Scientist: Which surface does our 67-residue minibinder cover on this GNAT family N-acetyltransferase from Pseudomonadota?

The target is MHEFNENATGYHDGESFAATEKDSHGVVVAGISGYTWGGCCYITYLWVHEHRRGTGVGTALVKLSEDHARSRGCSVAMVASHSFQAPAFYERLGYQRVAEVRNHPVGHSNIVFSKALGDNGT

The starting binder is MTLKEQIYELIKQMKEAVKDNPKAKKEFEEQAEVYEAAIKDPGFTEFAAIELIIILRSLLRQYKKQQ

Here is the predicted structure of the unmutated complex.
């Protein structure tokens, strides 16, 4: 395997991030993880415990990740979401659909979203 | 090996890989907290497990190439 992106772009600043939400007993009930590279934030994993879905905790984690990405100098955030994983969630947070991979899996789509995080000439 | 066992093995391998790099160790431990909690969720699906395996394999490959 090659580090193709670094060779193609000259960026070598890849860094991961993660954040969790815990209940009053310290049990993790939601989490987000991703990666920043070249002024971009990639949300790679968002999980909310089934009993906490619809409570706004996922929104809070995405907003926290966006603020963290801004602190690292990122100007754009990206995420892929399957059509069965409620892509309207990201649209409500100001993400725009930029690509769709149809039939992945068959009968469903993998939708790529992006959101501008700053006003500095995206 | 079950999908969950593969995830735990990959987490173990990554923890071993980063153990002598304090920054990478802290960063991965924070990520692993998310993954380990997700595995325990009764709603954790086989699809989510496969996605997590792909994520972990990519992280491990990327980290080892940087060393």
């Amino acid at each position: 395997m090659h580090e193709f992106n670094e060779n193609a772009t000259g960026y070598h600043d890849g860094e991961s991030f993660a954040a969790t939400e815990k209940d009053s007993h310290g049990v993790v009930v939601a989490g987000i993880s991703g990666y920043t590279w070249g002024g971009c934030c990639y949300i790679t994993y968002l999980w909310v415990h089934e009993h906490r879905r619809g409570t706004g905790v996922g929104t809070a984690l995405v907003k926290l990740s966006e603020d963290h990405a801004r602190s690292r100098g990122c100007s754009v955030a990206m995420v892929a979401s399957h059509s069965f994983q409620a892509p309207a969630f990201y649209e409500r947070l100001g993400y725009q659909r930029v690509a769709e991979v149809r039939n992945h899996p068959v009968g469903h789509s993998n939708i790529v979203f992006s959101k501008a995080l700053g006003d500095n000439g995206t | 090996m079950t999908l969950k066992e593969q995830i735990y093995e990959l987490i173990k391998q990554m923890k071993e890989a980063v153990k002598d790099n304090p920054k990478a160790k802290k960063e991965f431990e924070e990520q692993a907290e998310v993954y380990e909690a997700a595995i325990k969720d009764p709603g954790f699906t086989e699809f989510a497990a496969i996605e997590l395996i792909i994520i972990l394999r990519s992280l491990l490959r990327q980290y080892k190439k940087q060393q």

Colleague: The site is a face of beta strands and their neighboring loops, though the starting binder has no reliable placement. All structures and outcomes here come from computation, not experiment.

Scientist: What does G43R do, in a binder loop?

Colleague: G43 has no dependable contacts to lose. The substitution is predicted to weaken binding, and the binder remains unplaced, so contacts offer no explanation.

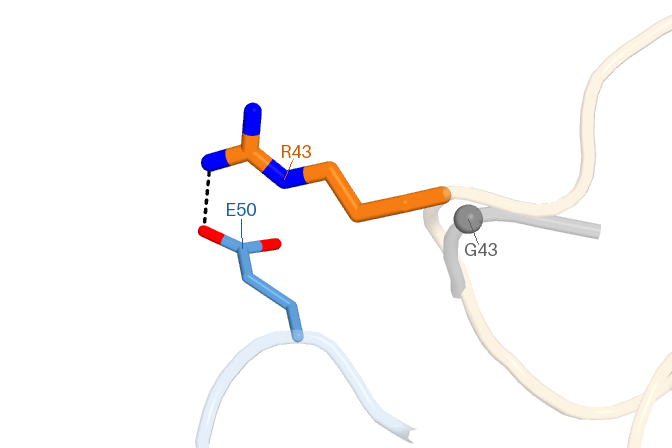
G43R is shown near target E50, with the old side chain gray, the new one orange and target residues blue. The close-ups each come from a single predicted structure, whose polar contacts are dashed; only those that persist from model to model count as bonds in the text.

Scientist: And I50M, in the binder's third helix?

Colleague: I50 likewise has no known partner. Predicted binding is improved, and this becomes the baseline. The binder now has a defined pose, but M50 makes no lasting target contact, so the effect may be indirect.

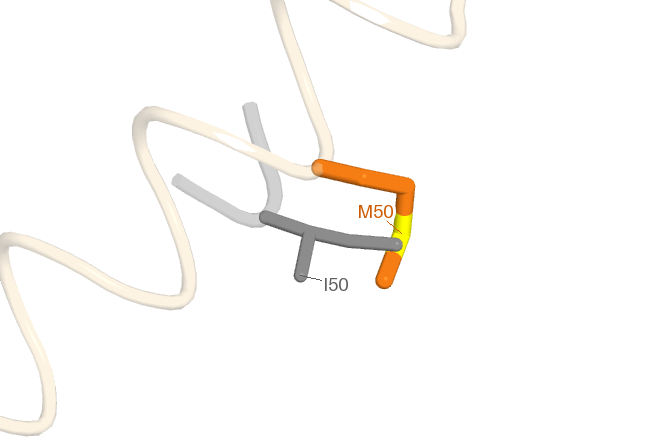
I50M is shown, with no target residue close enough to draw.

Scientist: What about Q31E/D41A/L52Y?

Colleague: Q31, in the second helix, grazes target S16, A18 and S33, while L52 rests on target Y45. Loop residue D41 lies against target W47 and H49, hydrogen-bonds to W47 and the backbone of the like-charged E50, and forms a salt bridge with R53. Predicted affinity decreases sharply, and the pose becomes uncertain. Alanine cannot make those polar bonds and tyrosine may crowd Y45, but neither is tested alone.

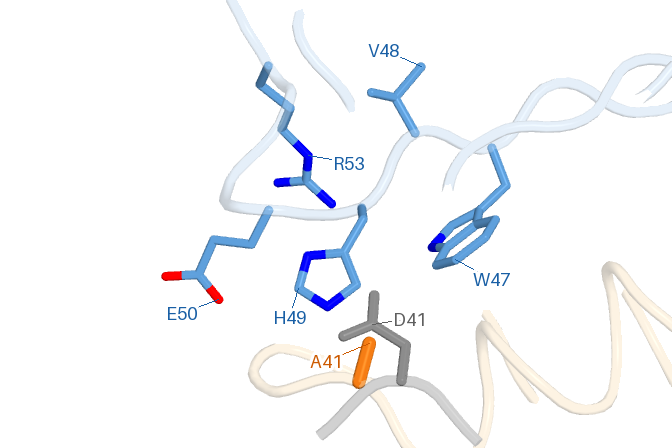
D41A is shown with target W47, H49, E50 and R53.

Scientist: Suppose D41E comes alone.

Colleague: It keeps the charge while lengthening the side chain that meets target W47 and R53. This is computed to be unfavorable, with no reliable pose. The extra carbon may misplace the carboxylate.

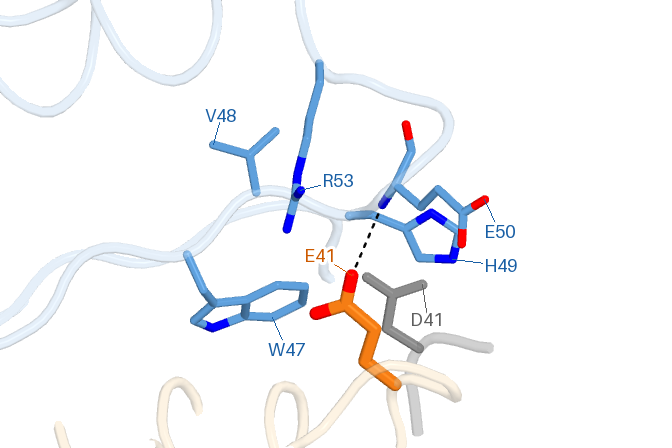
D41E is shown with target W47, H49, E50 and R53.

Scientist: And in company, as D41E/L52I/Q62R?

Colleague: Besides D41's network, this involves L52 on target Y45, and Q62, which brushes target H2. The design underperforms in silico. In a shifted pose, E41 keeps the W47 packing and R53 salt bridge but loses the hydrogen bonds. I52 still meets Y45, binder I55 leaves it, and R62 has no regular partner. The lost bonds and packing may explain the decline.

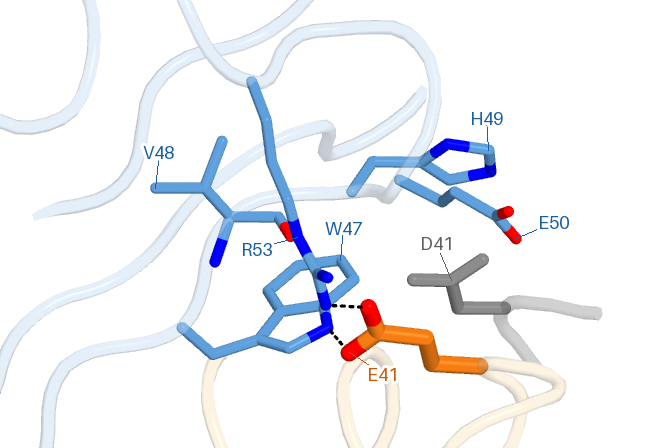
D41E is shown beside target W47, E50 and R53.

Scientist: How does K23W/E27L/L52V fare?

Colleague: In the second helix, K23 has no consistent contact and E27 skims target S16; L52 lies on target Y45. Predicted binding is reduced, and the placement is unclear. Valine may be too short for Y45, though the two greasier surface residues could also contribute.

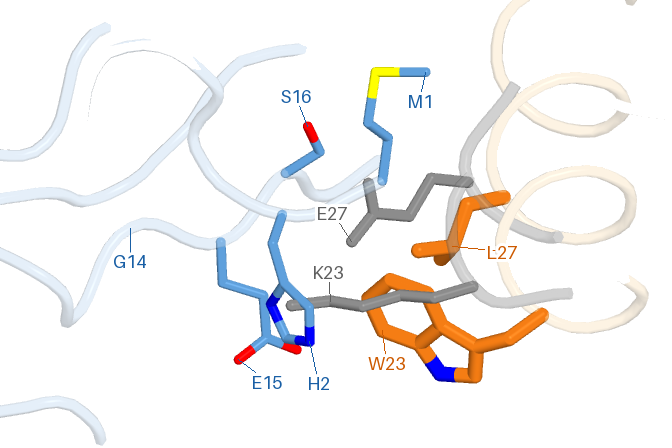
E27L and K23W are shown with target H2, E15 and S16.

Scientist: What if D41R reverses the loop's charge?

Colleague: That replaces the acid paired with target R53 and bonded to W47. Predicted binding is essentially unchanged, so the baseline stays. R41 keeps only the W47 packing. Binder V34 gains contact with target I32 and a backbone hydrogen bond to W47 but leaves Y45, and binder E33 leaves target V28. The gains may offset the losses, and the salt bridge appears dispensable.

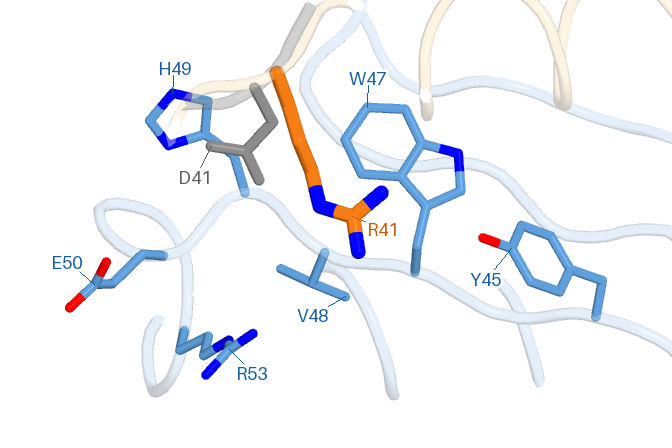
D41R is shown with target Y45, W47, E50 and R53.

Scientist: What happens with E27K/F47E/E51L?

Colleague: E27 lightly meets target S16. In the third helix, F47 sits against target H82 and F84, and E51 hydrogen-bonds to target Q85. The set is predicted to weaken binding greatly, leaving no trustworthy pose. Leucine cannot keep that bond, and a charge beside F84 may be costly, but the effects cannot be separated.

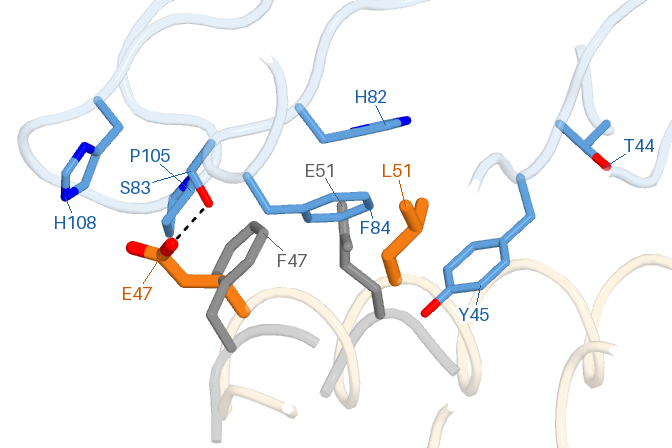
F47E and E51L are shown with target Y45, H82 and F84.

Scientist: And E30A/A38S/F47N?

Colleague: In the second helix, E30 grazes target A18 and A38 nestles against target Y45 and W47; F47 covers target H82 and F84. Predicted affinity increases greatly, and all three enter the baseline. S38 keeps its packing and adds a hydrogen bond to Y45. A30 still grazes A18, N47 has no stable contact, and binder Y35 loses a hydrogen bond to target S33. A small hydroxyl plausibly suits the space by the aromatic rings, although the credit belongs to the trio.

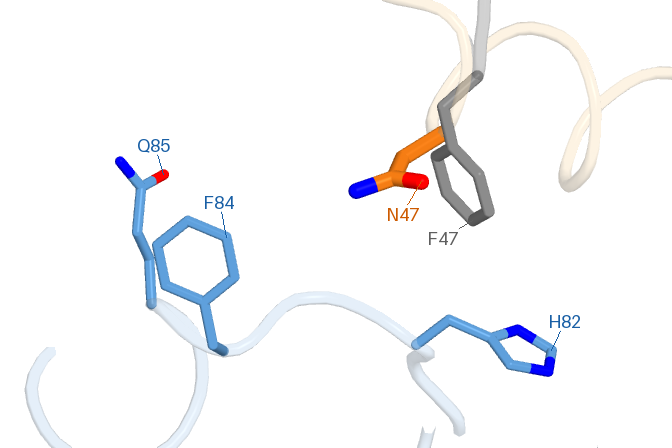
F47N is shown with target H82, F84 and Q85.

Scientist: From there, what does A30L/A37V/D41E do?

Colleague: A30 is just within reach of target A18, second-helix A37 fits against target V28 and W47, and D41 bonds to target W47 and the E50 backbone. Predicted binding is strongly reduced. L30 also brushes target T20, V37 keeps its partners, and E41 keeps its bonds while adding E50 packing and an R53 salt bridge. The pose shifts, bringing binder Q31 onto target S33 and binder E33 off T20. The contacts hardly explain such a loss; perhaps three larger side chains spoil the fit.

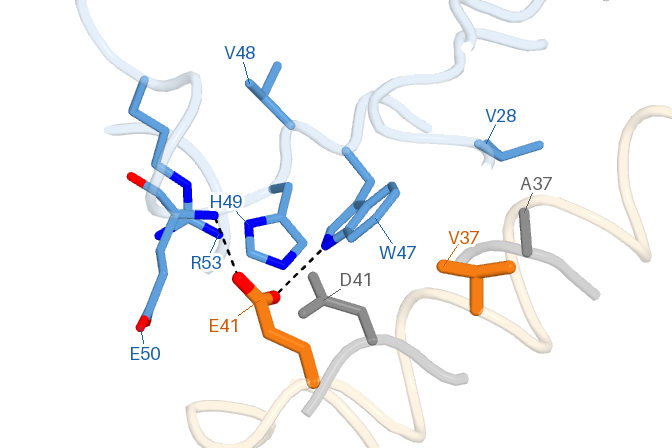
D41E and A37V are shown with target V28, W47, E50 and R53.

Scientist: How about K23R/V34L/I55V?

Colleague: K23 now leans on target T9, second-helix V34 on target G31 and Y45, and third-helix I55 on target T44 and Y45. The combination is computed to be unfavorable. L34 adds target I32 and W47, but R23 loses T9, V55 only skims T44, and binder E33 leaves target T20. Shortening position 55 may cost useful packing on Y45.

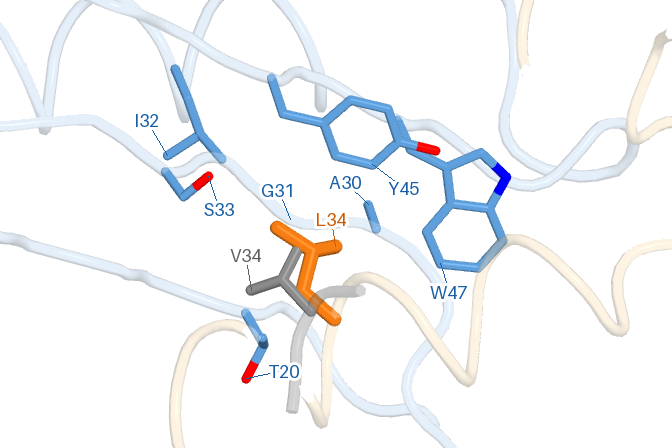
V34L is shown with target G31, I32, Y45 and W47.

Scientist: What comes of A37R/S38F/E51D?

Colleague: A37 and S38 both touch target W47, with S38 bonded to Y45, while E51 now only brushes target H82. The design badly underperforms in silico and has no dependable pose. Two bulky side chains probably cannot fit where small ones sat, and phenylalanine forfeits the hydrogen bond.

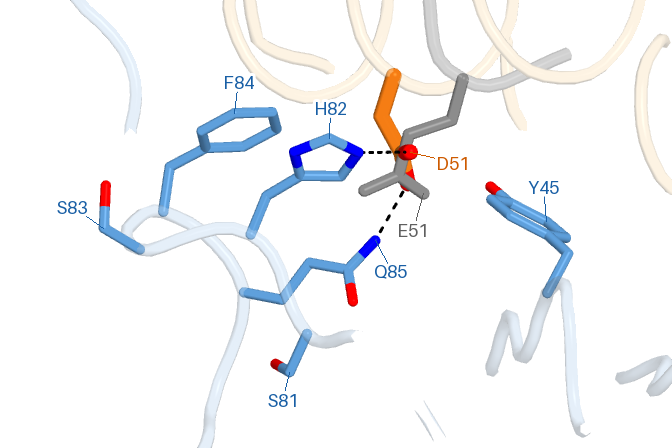
E51D is shown with target Y45, H82, F84 and Q85.

Scientist: And D41N/G43H/E51Y?

Colleague: D41 holds target W47, H49 and E50, G43 lies at the fringe of target E50 and R53, and E51 is just touching target H82. Predicted affinity decreases steeply, with the placement unresolved. Replacing glycine may strain the loop, or tyrosine may crowd its surroundings, but both are guesses.

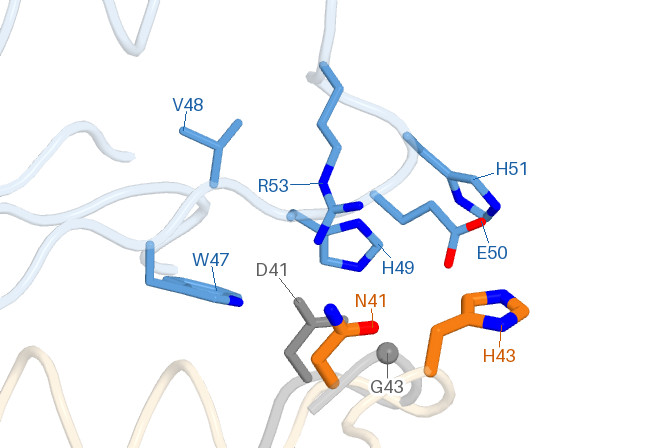
D41N and G43H are shown with target W47, H49, E50 and R53.

Scientist: What does E33F do by itself?

Colleague: E33, in the second helix, lies across target T20 and V28 and forms a salt bridge with target K22. Predicted binding is reduced. F33 keeps the packing but loses the bridge, which suggests that the charge matters here.

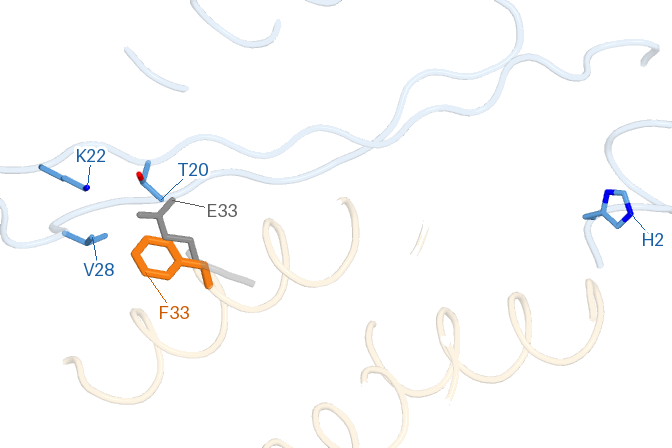
E33F is shown with target T20, K22 and V28.

Scientist: How does Y35A/S38D/E51D turn out?

Colleague: Y35 and S38 both contact target Y45, and E51 skims target H82. These substitutions are computed to be highly unfavorable, and no clear pose emerges. Removing a ring and pressing a charge against the target's aromatic residues could both hurt.

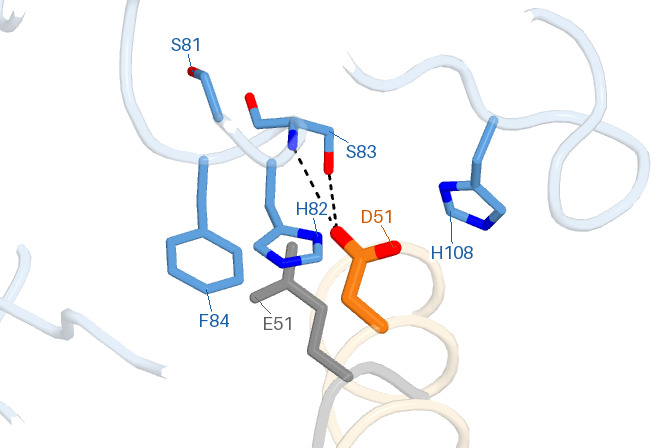
E51D is shown with target H82, F84 and H108.

Scientist: And E33L/S38F/I55S?

Colleague: E33 pairs with target K22, S38 bonds to target Y45, and I55 rests on target T44 and Y45. Predicted binding is much reduced, and the binder cannot be placed reliably. The likely costs are a salt bridge, a hydrogen bond and hydrophobic packing, in unknown shares.

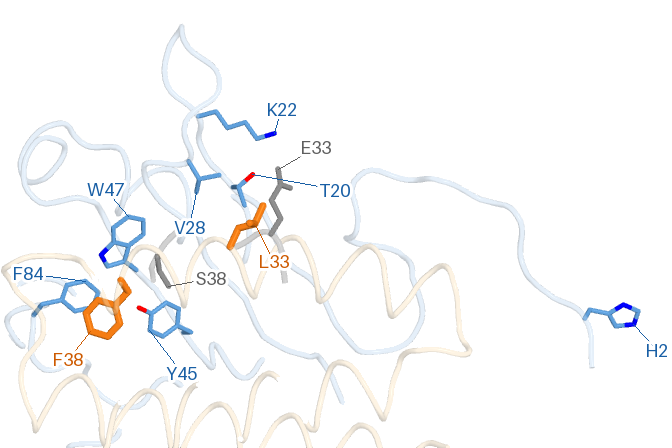
S38F and E33L are shown with target K22, V28, Y45 and W47.

Scientist: What about M50K/E51Q/I54M, all in the third helix?

Colleague: M50 and I54 have no persistent target contacts, and E51 grazes target H82. This step outperforms the baseline in silico and replaces it. Q51 hydrogen-bonds to the target's T44 backbone and settles against Y45 and H82, M54 reaches target H104, and K50 stays free. Glutamine can donate a hydrogen bond where glutamate cannot, and methionine reaches farther than isoleucine, so either may contribute.

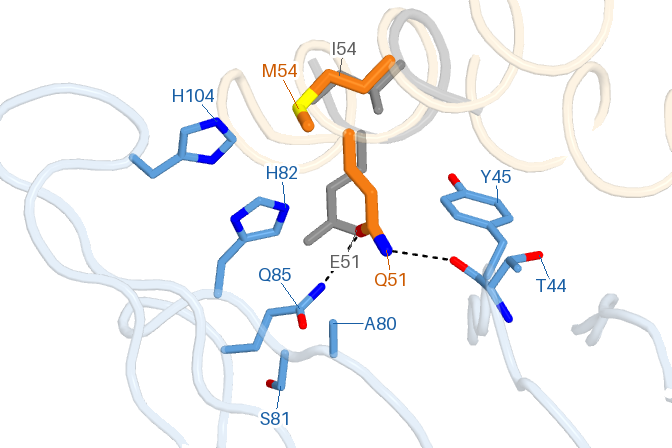
E51Q and I54M are shown with target T44, Y45, H82 and H104.

Scientist: And K64R?

Colleague: K64, near the end of the third helix, has no regular target partner. Predicted affinity holds about level, and the baseline stays. R64 finds no partner either, as fits a conservative change away from the interface.

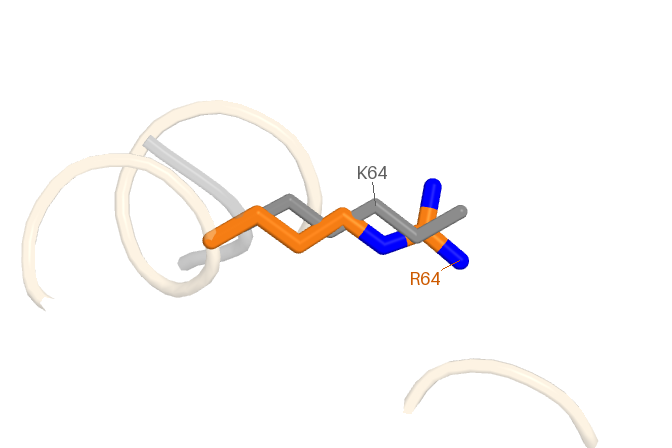
K64R is shown, with no target residue near enough to draw.

Scientist: Which design is best overall?

Colleague: The one carrying E30A/A38S/F47N/I50K/E51Q/I54M, whose predicted binding is greatly improved over the start, with a confidently modelled interface.

Its sequence is MTLKEQIYELIKQMKEAVKDNPKAKKEFEAQAEVYEASIKDPGFTENAAKQLIMILRSLLRQYKKQQ

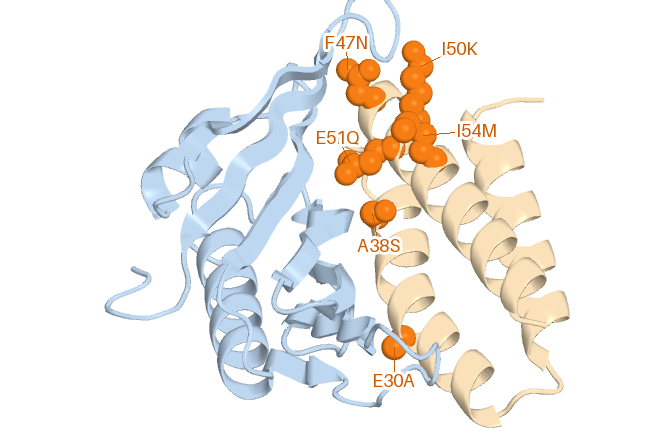
The whole final complex is shown, with the target pale blue, the binder pale orange and the side chains that differ from the start as orange spheres.

Scientist: So what does this target want from a binder?

Colleague: The predictions favor close packing around target Y45 and W47. On the binder, that means small residues at 37 and 38, with serine at 38 bonding to Y45, and hydrophobic V34, Y35, L52 and I55 around that ring. They also favor glutamate at 33 for target K22, glutamine at 51 for the target's T44 backbone, and methionine at 54 for target H104. At 41, aspartate suits the target's W47, E50 and R53, though arginine does about as well in the one baseline tested.

They disfavor glutamate at 41 and phenylalanine at 33. Bulk at 37 or 38, charge at 38, and smaller residues at 35 or 55 also look best avoided, although that evidence comes only from combined substitutions.